User: How does this starting minibinder sit on its target, bacterial holo-[acyl-carrier-protein] synthase?

Target: MPLGIGIDIIEISRISQAVKKYGQSFLQRVFTDQEIAYCRTAKAFRYPELAVRFAAKEAYAKAVGTGINGRLGWKDIEVTNNRQGQPFLVIKKKLRRHVLLSLSHSREYAVASVYVTK

Starting binder: SMIEEIIEIFELLFKAAFDIFRKVRAKIESEGSEKSKKKIKSLIEVLAKLVKKATKAIIQLLKSSGGEKSKEYRNAIKAAAPLAVDKLKKH

The predicted pose of the binder on its target:
């Protein structure tokens, strides 16, 4: 695994608008079932949490230099949380100990950084 | 060495965050809406939080590596992170 860094930023409204316009078509194309369930509320979604997960997938693809393509799809890159609520990346169903994930959001923006060490 | 690689990634983090800040701020300013100041404040807030969280993650990785030299690098990075955040706020 080559050493790399990726950072991505997205306006939260772009995610909320995509969900409102395309619904499950957009959600199921980009997010795993676990990610969708984590972000779902009774009436809608926690859009900042969807947005950081989107940014995390983009940041990972940048860090490894491949982009999202036929060999590394959107759903191959999954954000999960441990018991303490700390986010981690699972890549193709495997936890990668050399991948560090950081997430943040504000009212307008979601950002993610991914470091791939050694 | 692994410690040197981690320090390089920390420096790349700051560069990447600053590059994102400049690009997005320029877009906000070119739009010229009355919400521009609020959006720039939101942008600074989110990037500052990200840098702080990423710095904590790097420090934890260095802590798991152990040793006296690792402790020196952890302290240096901990001191440097607030300065990087302050640079974002000054723009």
């Amino acid at each position: 695994m080559p050493l790399g860094i990726g950072i991505d930023i997205i306006e939260i409204s772009r995610i909320s608008q995509a969900v409102k316009k395309y619904g499950q078509s957009f959600l199921q194309r980009v997010f795993t079932d676990q990610e969708i369930a984590y972000c779902r509320t009774a009436k809608a979604f926690r859009y900042p949490e969807l947005a950081v997960r989107f940014a995390a997938k983009e940041a990972y693809a940048k860090a490894v230099g491949t982009g999202i393509n036929g060999r590394l799809g959107w759903k191959d890159i999954e954000v999960t949380n441990n018991r303490q609520g700390q986010p981690f990346l699972v890549i193709k169903k495997k936890l990668r100990r050399h991948v560090l994930l950081s997430l943040s959001h504000s009212r307008e923006y979601a950002v993610a950084s991914v470091y791939v060490t050694k | 060495s692994m410690i040197e690689e981690i320090i390089e990634i920390f420096e790349l983090l700051f560069k990447a965050a600053f590059d994102i800040f400049r690009k997005v701020r320029a877009k906000i300013e070119s739009e010229g809406s009355e919400k521009s100041k609020k959006k720039i404040k939101s942008l600074i807030e989110v990037l500052a939080k990200l840098v702080k969280k990423a710095t904590k993650a790097i420090i934890q990785l260095l802590k798991s590596s152990g040793g006296e030299k690792s402790k020196e690098y952890r302290n240096a990075i901990k001191a440097a992170a607030p300065l990087a955040v302050d640079k974002l706020k000054k723009h």

Model: It lays two helices across a sheet. Helix 1 covers target I5, I7 and I9, while helix 2 follows the strands and loop from target L100 to S113. All structures and binding outcomes here are computed estimates, with no measurement behind them.

User: What does the binder swap A17->I in helix 1 do?

Model: It is expected to enhance affinity, and this design becomes the template. The contacts don't show why: isoleucine is larger and more hydrophobic, yet only grazes target I7, as alanine does. Elsewhere, binder K38 gains a salt bridge to target E108, while binder L12 and L50 lose some packing.

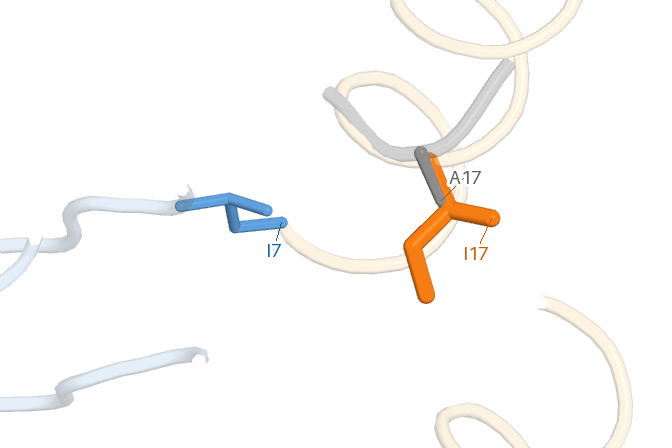
A17->I beside target I7, with the old side chain gray, the new one orange and target residues blue. Dashes in these pictures mark polar contacts in a single prediction; the description keeps to bonds found in a majority of the models.

User: What about K38->N/E45->D in helix 2?

Model: Predicted affinity is about the same, so the template stays. Asparagine gives up both the bridge to target E108 and a like-charge approach to target R107, which may offset each other. The shorter D45 still rests against target S106. Binder K39 also loses its salt bridge to target E11.

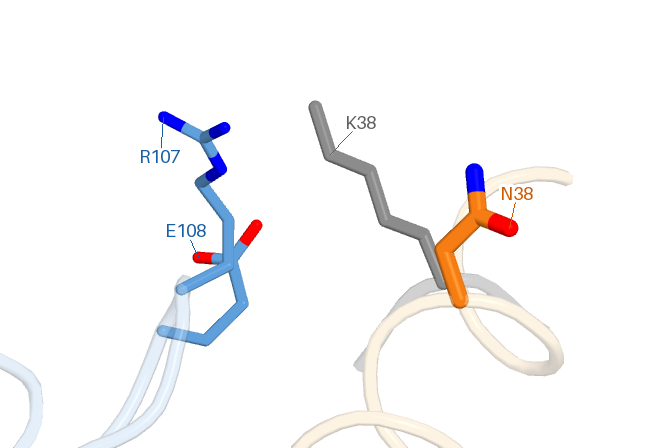
K38->N near target R107 and E108.

User: And V46->I/A54->R?

Model: This pair is expected to reduce affinity sharply, and no reliable binding mode emerges. In the template, V46 nestles among target S104, H105, S106, Y109 and V111, while A54 skims target S102 and S113. Either larger side chain might crowd the sheet.

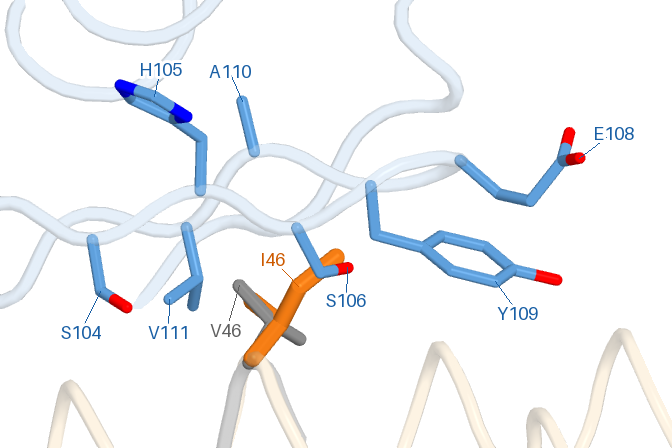
V46->I, overlaid on the template's pose, with target S104 to S106 and E108 to V111.

User: How does K39->A/E45->Q fare?

Model: A large reduction in affinity is expected. A39 loses the bridge to target E11 and only brushes target Y109, Q45 loosens against target S106, and binder K38 leaves its charged neighbors. Both salt bridges also vanish with K38->N/E45->D at little predicted cost, so their loss seems an incomplete explanation.

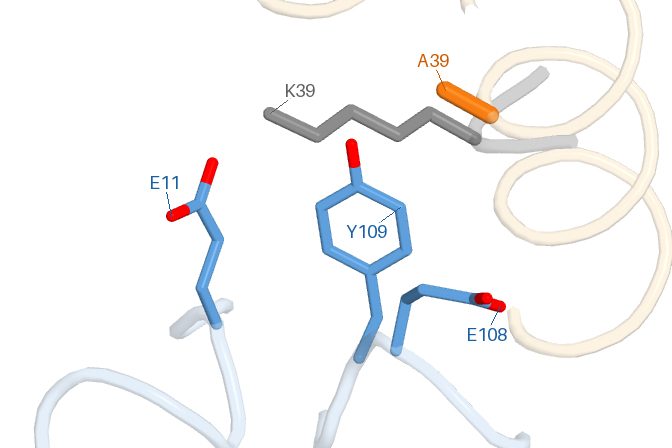
K39->A with target E11, E108 and Y109.

User: What if the charge is reversed with K38->E?

Model: Affinity is expected to hold roughly steady, and the swap is not kept. Glutamate pairs with target R107, where lysine pairs with target E108. This loop offers both charges, which may explain its indifference.

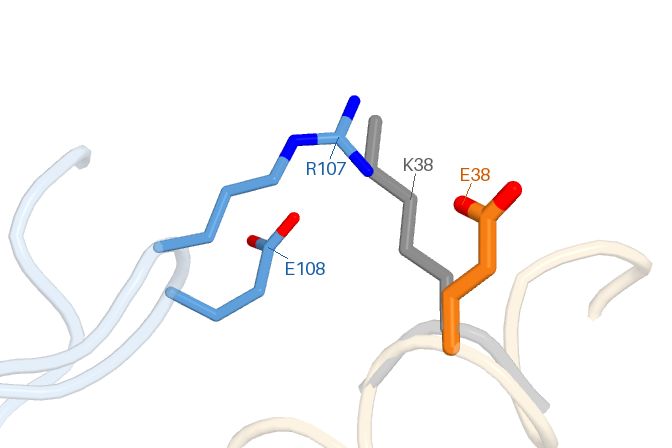
K38->E beside target R107 and E108.

User: And E8->F/K38->N?

Model: Again, little change in affinity is predicted. Binder position 8, in helix 1, makes no lasting target contact as either residue. N38 lets go of the charged loop, while binder K39 settles against target E108. The template stands.

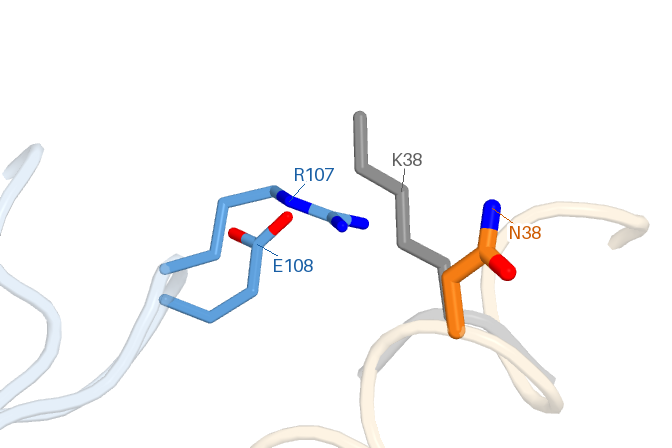
K38->N with target R107 and E108.

User: What happens with L43->Y/A54->H?

Model: Expected affinity falls steeply, and the binder cannot be placed with confidence. The template's L43 lies against target Y109, and its A54 sits just off the sheet. Rings may be too bulky at either site, but this step cannot separate them.

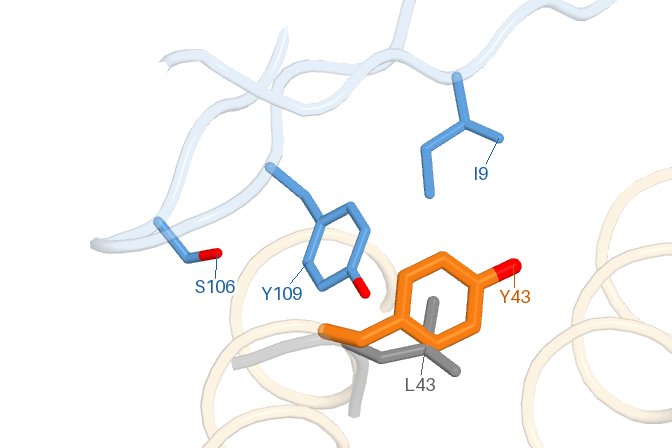
L43->Y, overlaid on the template's pose, with target I9, S106 and Y109.

User: How about K39->F/V46->A?

Model: These swaps are expected to reduce affinity greatly, leaving no dependable model of the complex. Phenylalanine cannot form a salt bridge with target E11, and alanine would leave valine's niche by target Y109 and V111 partly empty. Either could contribute.

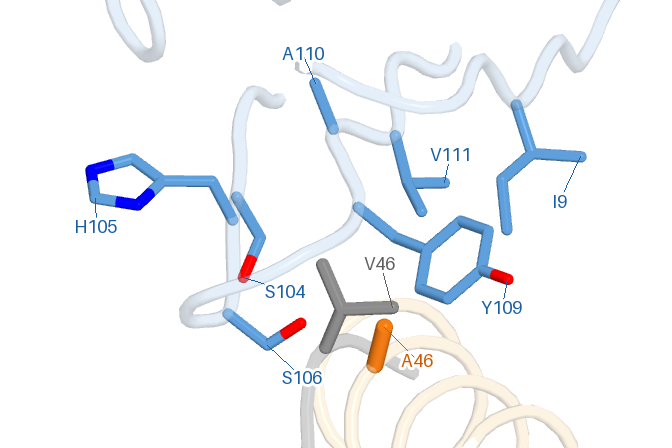
V46->A with target I9, S104 to S106 and Y109 to V111.

User: What does E5->F/I17->A do in helix 1?

Model: A much lower affinity is expected. F5 reaches target M1, where glutamate has no lasting partner, A17 still grazes target I7, and binder L50 picks up target A112. These contacts don't explain the drop. Undoing the earlier gain at position 17 plausibly contributes, though F5 may too.

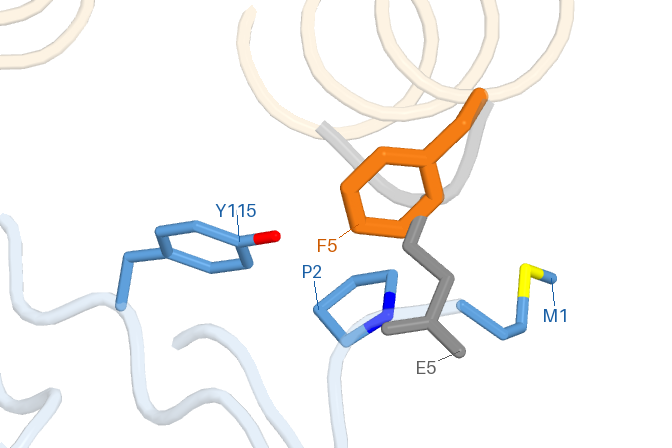
E5->F near target M1, P2 and Y115.

User: And K49->Q in helix 2?

Model: It is expected to leave affinity essentially unchanged, so K49 remains. Lysine hydrogen-bonds to the backbone of target H105, while glutamine bonds to target S104. One polar link apparently substitutes for the other.

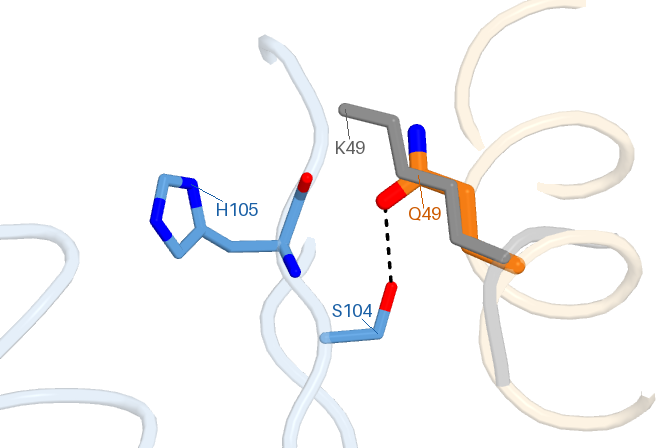
K49->Q beside target S104 and H105.

User: What about L50->H/P82->K?

Model: Together they are expected to enhance affinity, giving a new template. Leucine covers target S102, V111 and S113. Histidine keeps those, adds target L103, S104 and A112, and hydrogen-bonds to target S104 and S113. A polar ring plausibly suits this serine-rich patch by both covering it and bonding to it.

Position 82, in helix 3, has no steady target contact either way, but an indirect contribution remains possible. Meanwhile, binder L12 regains target I5, binder I9 leaves target Y115, and binder V46 loses its backbone hydrogen bond to target S104.

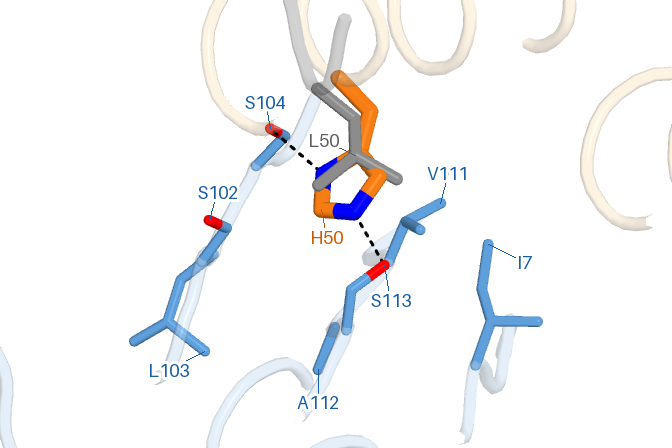
L50->H with target I7, S102 to S104 and V111 to S113.

User: How does E5->T/A54->P compare?

Model: It is expected to reduce affinity. T5 touches target L3 as glutamate does. P54 and binder I9 come to rest on target Y115, but binder L61 loses target L100. Proline lacks the backbone NH that a helix needs, so it may distort helix 2, though its effect is not isolated.

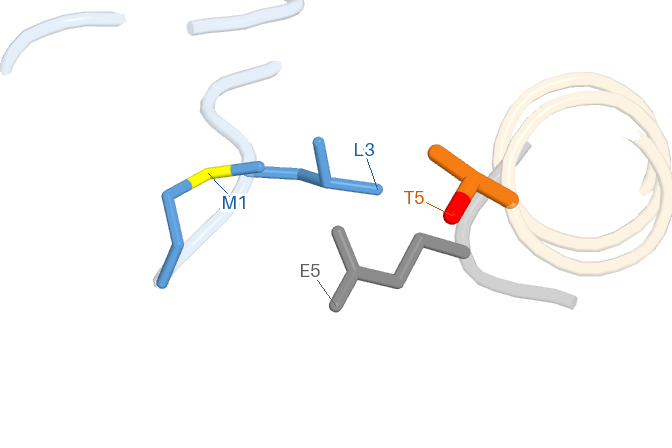
E5->T near target M1 and L3.

User: And V46->Q alone?

Model: The expected loss of affinity is large, with no trustworthy placement of the binder. Glutamine is longer and more polar than the valine tucked against target S104 to S106, Y109 and V111. Together with the paired isoleucine and alanine steps, this suggests a niche closely matched to valine.

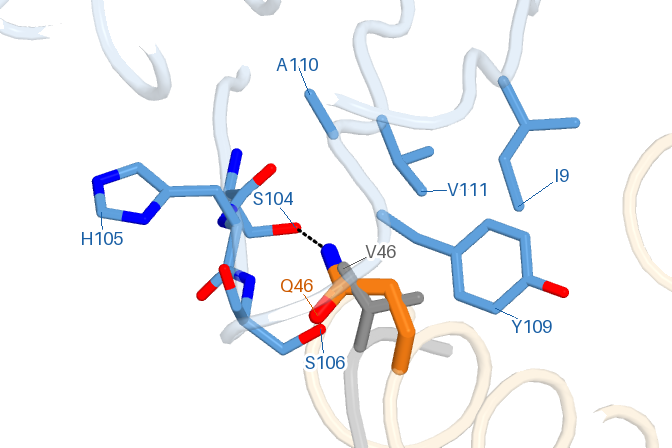
V46->Q with target I9, S104 to S106 and Y109 to V111.

User: What comes of L13->D/E45->Q?

Model: Affinity is expected to drop heavily. D13 keeps leucine's contacts with target I5 and Y115 and even hydrogen-bonds to the tyrosine, but stripping water from a charge on this hydrophobic patch is probably costly. Q45 again loosens against target S106. It appears in two steps with large predicted losses, so it may share responsibility.

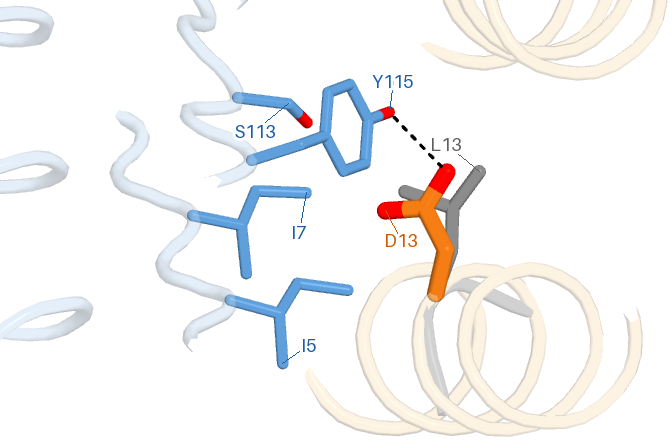
L13->D with target I5, I7, S113 and Y115.

User: And I9->K/I58->F?

Model: This step is expected to enhance affinity and becomes the template. In helix 1, binder I9 merely touches target L3, whereas lysine hydrogen-bonds to that residue's backbone and lies along target Y115. In helix 2, I58 has no steady partner, whereas phenylalanine reaches target L100 and Y115, a hydrophobic surface suited to a ring.

Binder L13 and I17 also close onto target I7, although binder L61 leaves target L100. Either swap, or both, could supply the gain.

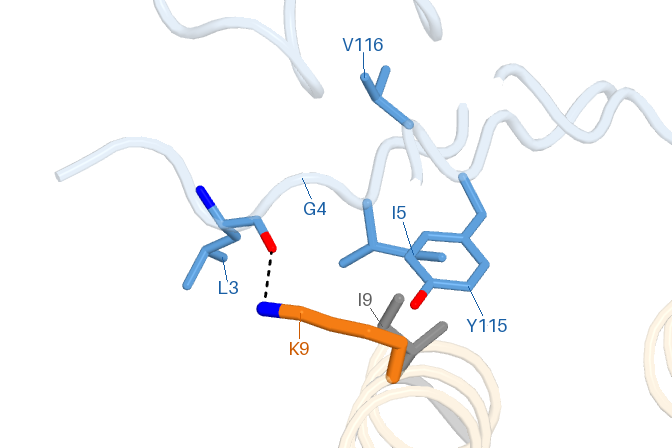
I9->K with target L3, G4, I5, Y115 and V116.

User: What does E5->M do?

Model: No appreciable shift in affinity is expected, and E5 stays. Both side chains only skim target Y115, so methionine's hydrophobicity probably has little to work with.

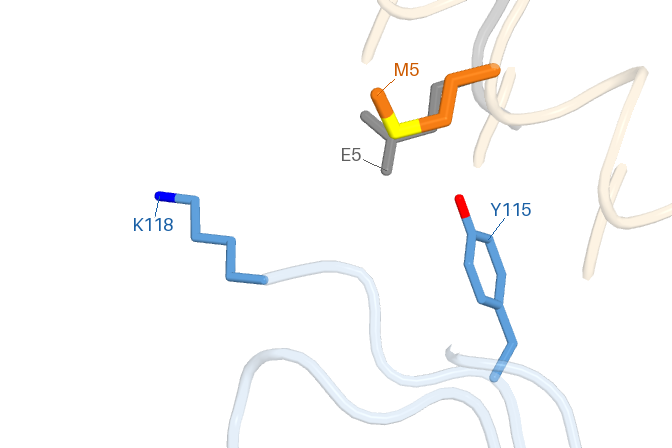
E5->M near target Y115 and K118.

User: Which design is best overall?

Model: The template carrying I9->K/A17->I/L50->H/I58->F/P82->K. Its predicted affinity is far above the starting design's, and its interface is modelled with confidence.

Final binder: SMIEEIIEKFELLFKAIFDIFRKVRAKIESEGSEKSKKKIKSLIEVLAKHVKKATKAFIQLLKSSGGEKSKEYRNAIKAAAKLAVDKLKKH

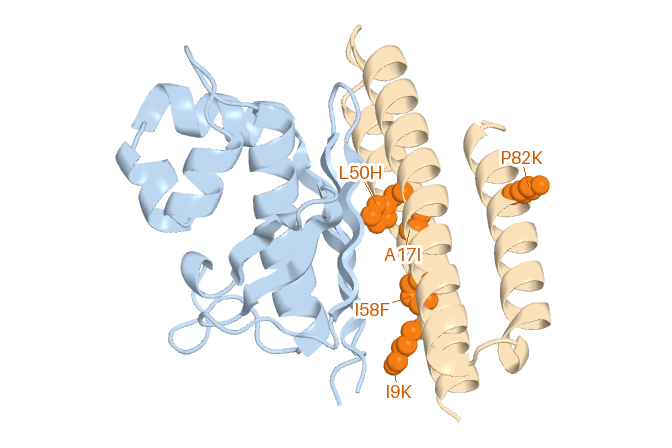
The final complex, with the target pale blue, the binder pale orange and side chains that differ from the start as orange spheres.

User: What does this target want from a binder?

Model: On helix 1, the predictions favor hydrophobic side chains at binder L12, L13, I17 and I20, covering target I5, I7 and I9. Binder K9 adds a long side chain that can cross target Y115 and bond to the target backbone.

On helix 2, they favor compact V46 in its niche, L43 against target Y109, polar H50 among the target's serines, and aromatic F58 over target L100 and Y115. Binder S42, K49 and K53 hydrogen-bond to the target backbone, with glutamine also tolerated at 49. Binder position 38 accepts either charge or none. Support for K9, H50 and F58 comes only from paired swaps.

The clearest thing to avoid is glutamine at binder position 46. Paired steps also caution against resizing V46, replacing A54 with a bulky residue or proline, removing K39, or introducing an aromatic ring at 5 or 43, aspartate at 13 or glutamine at 45.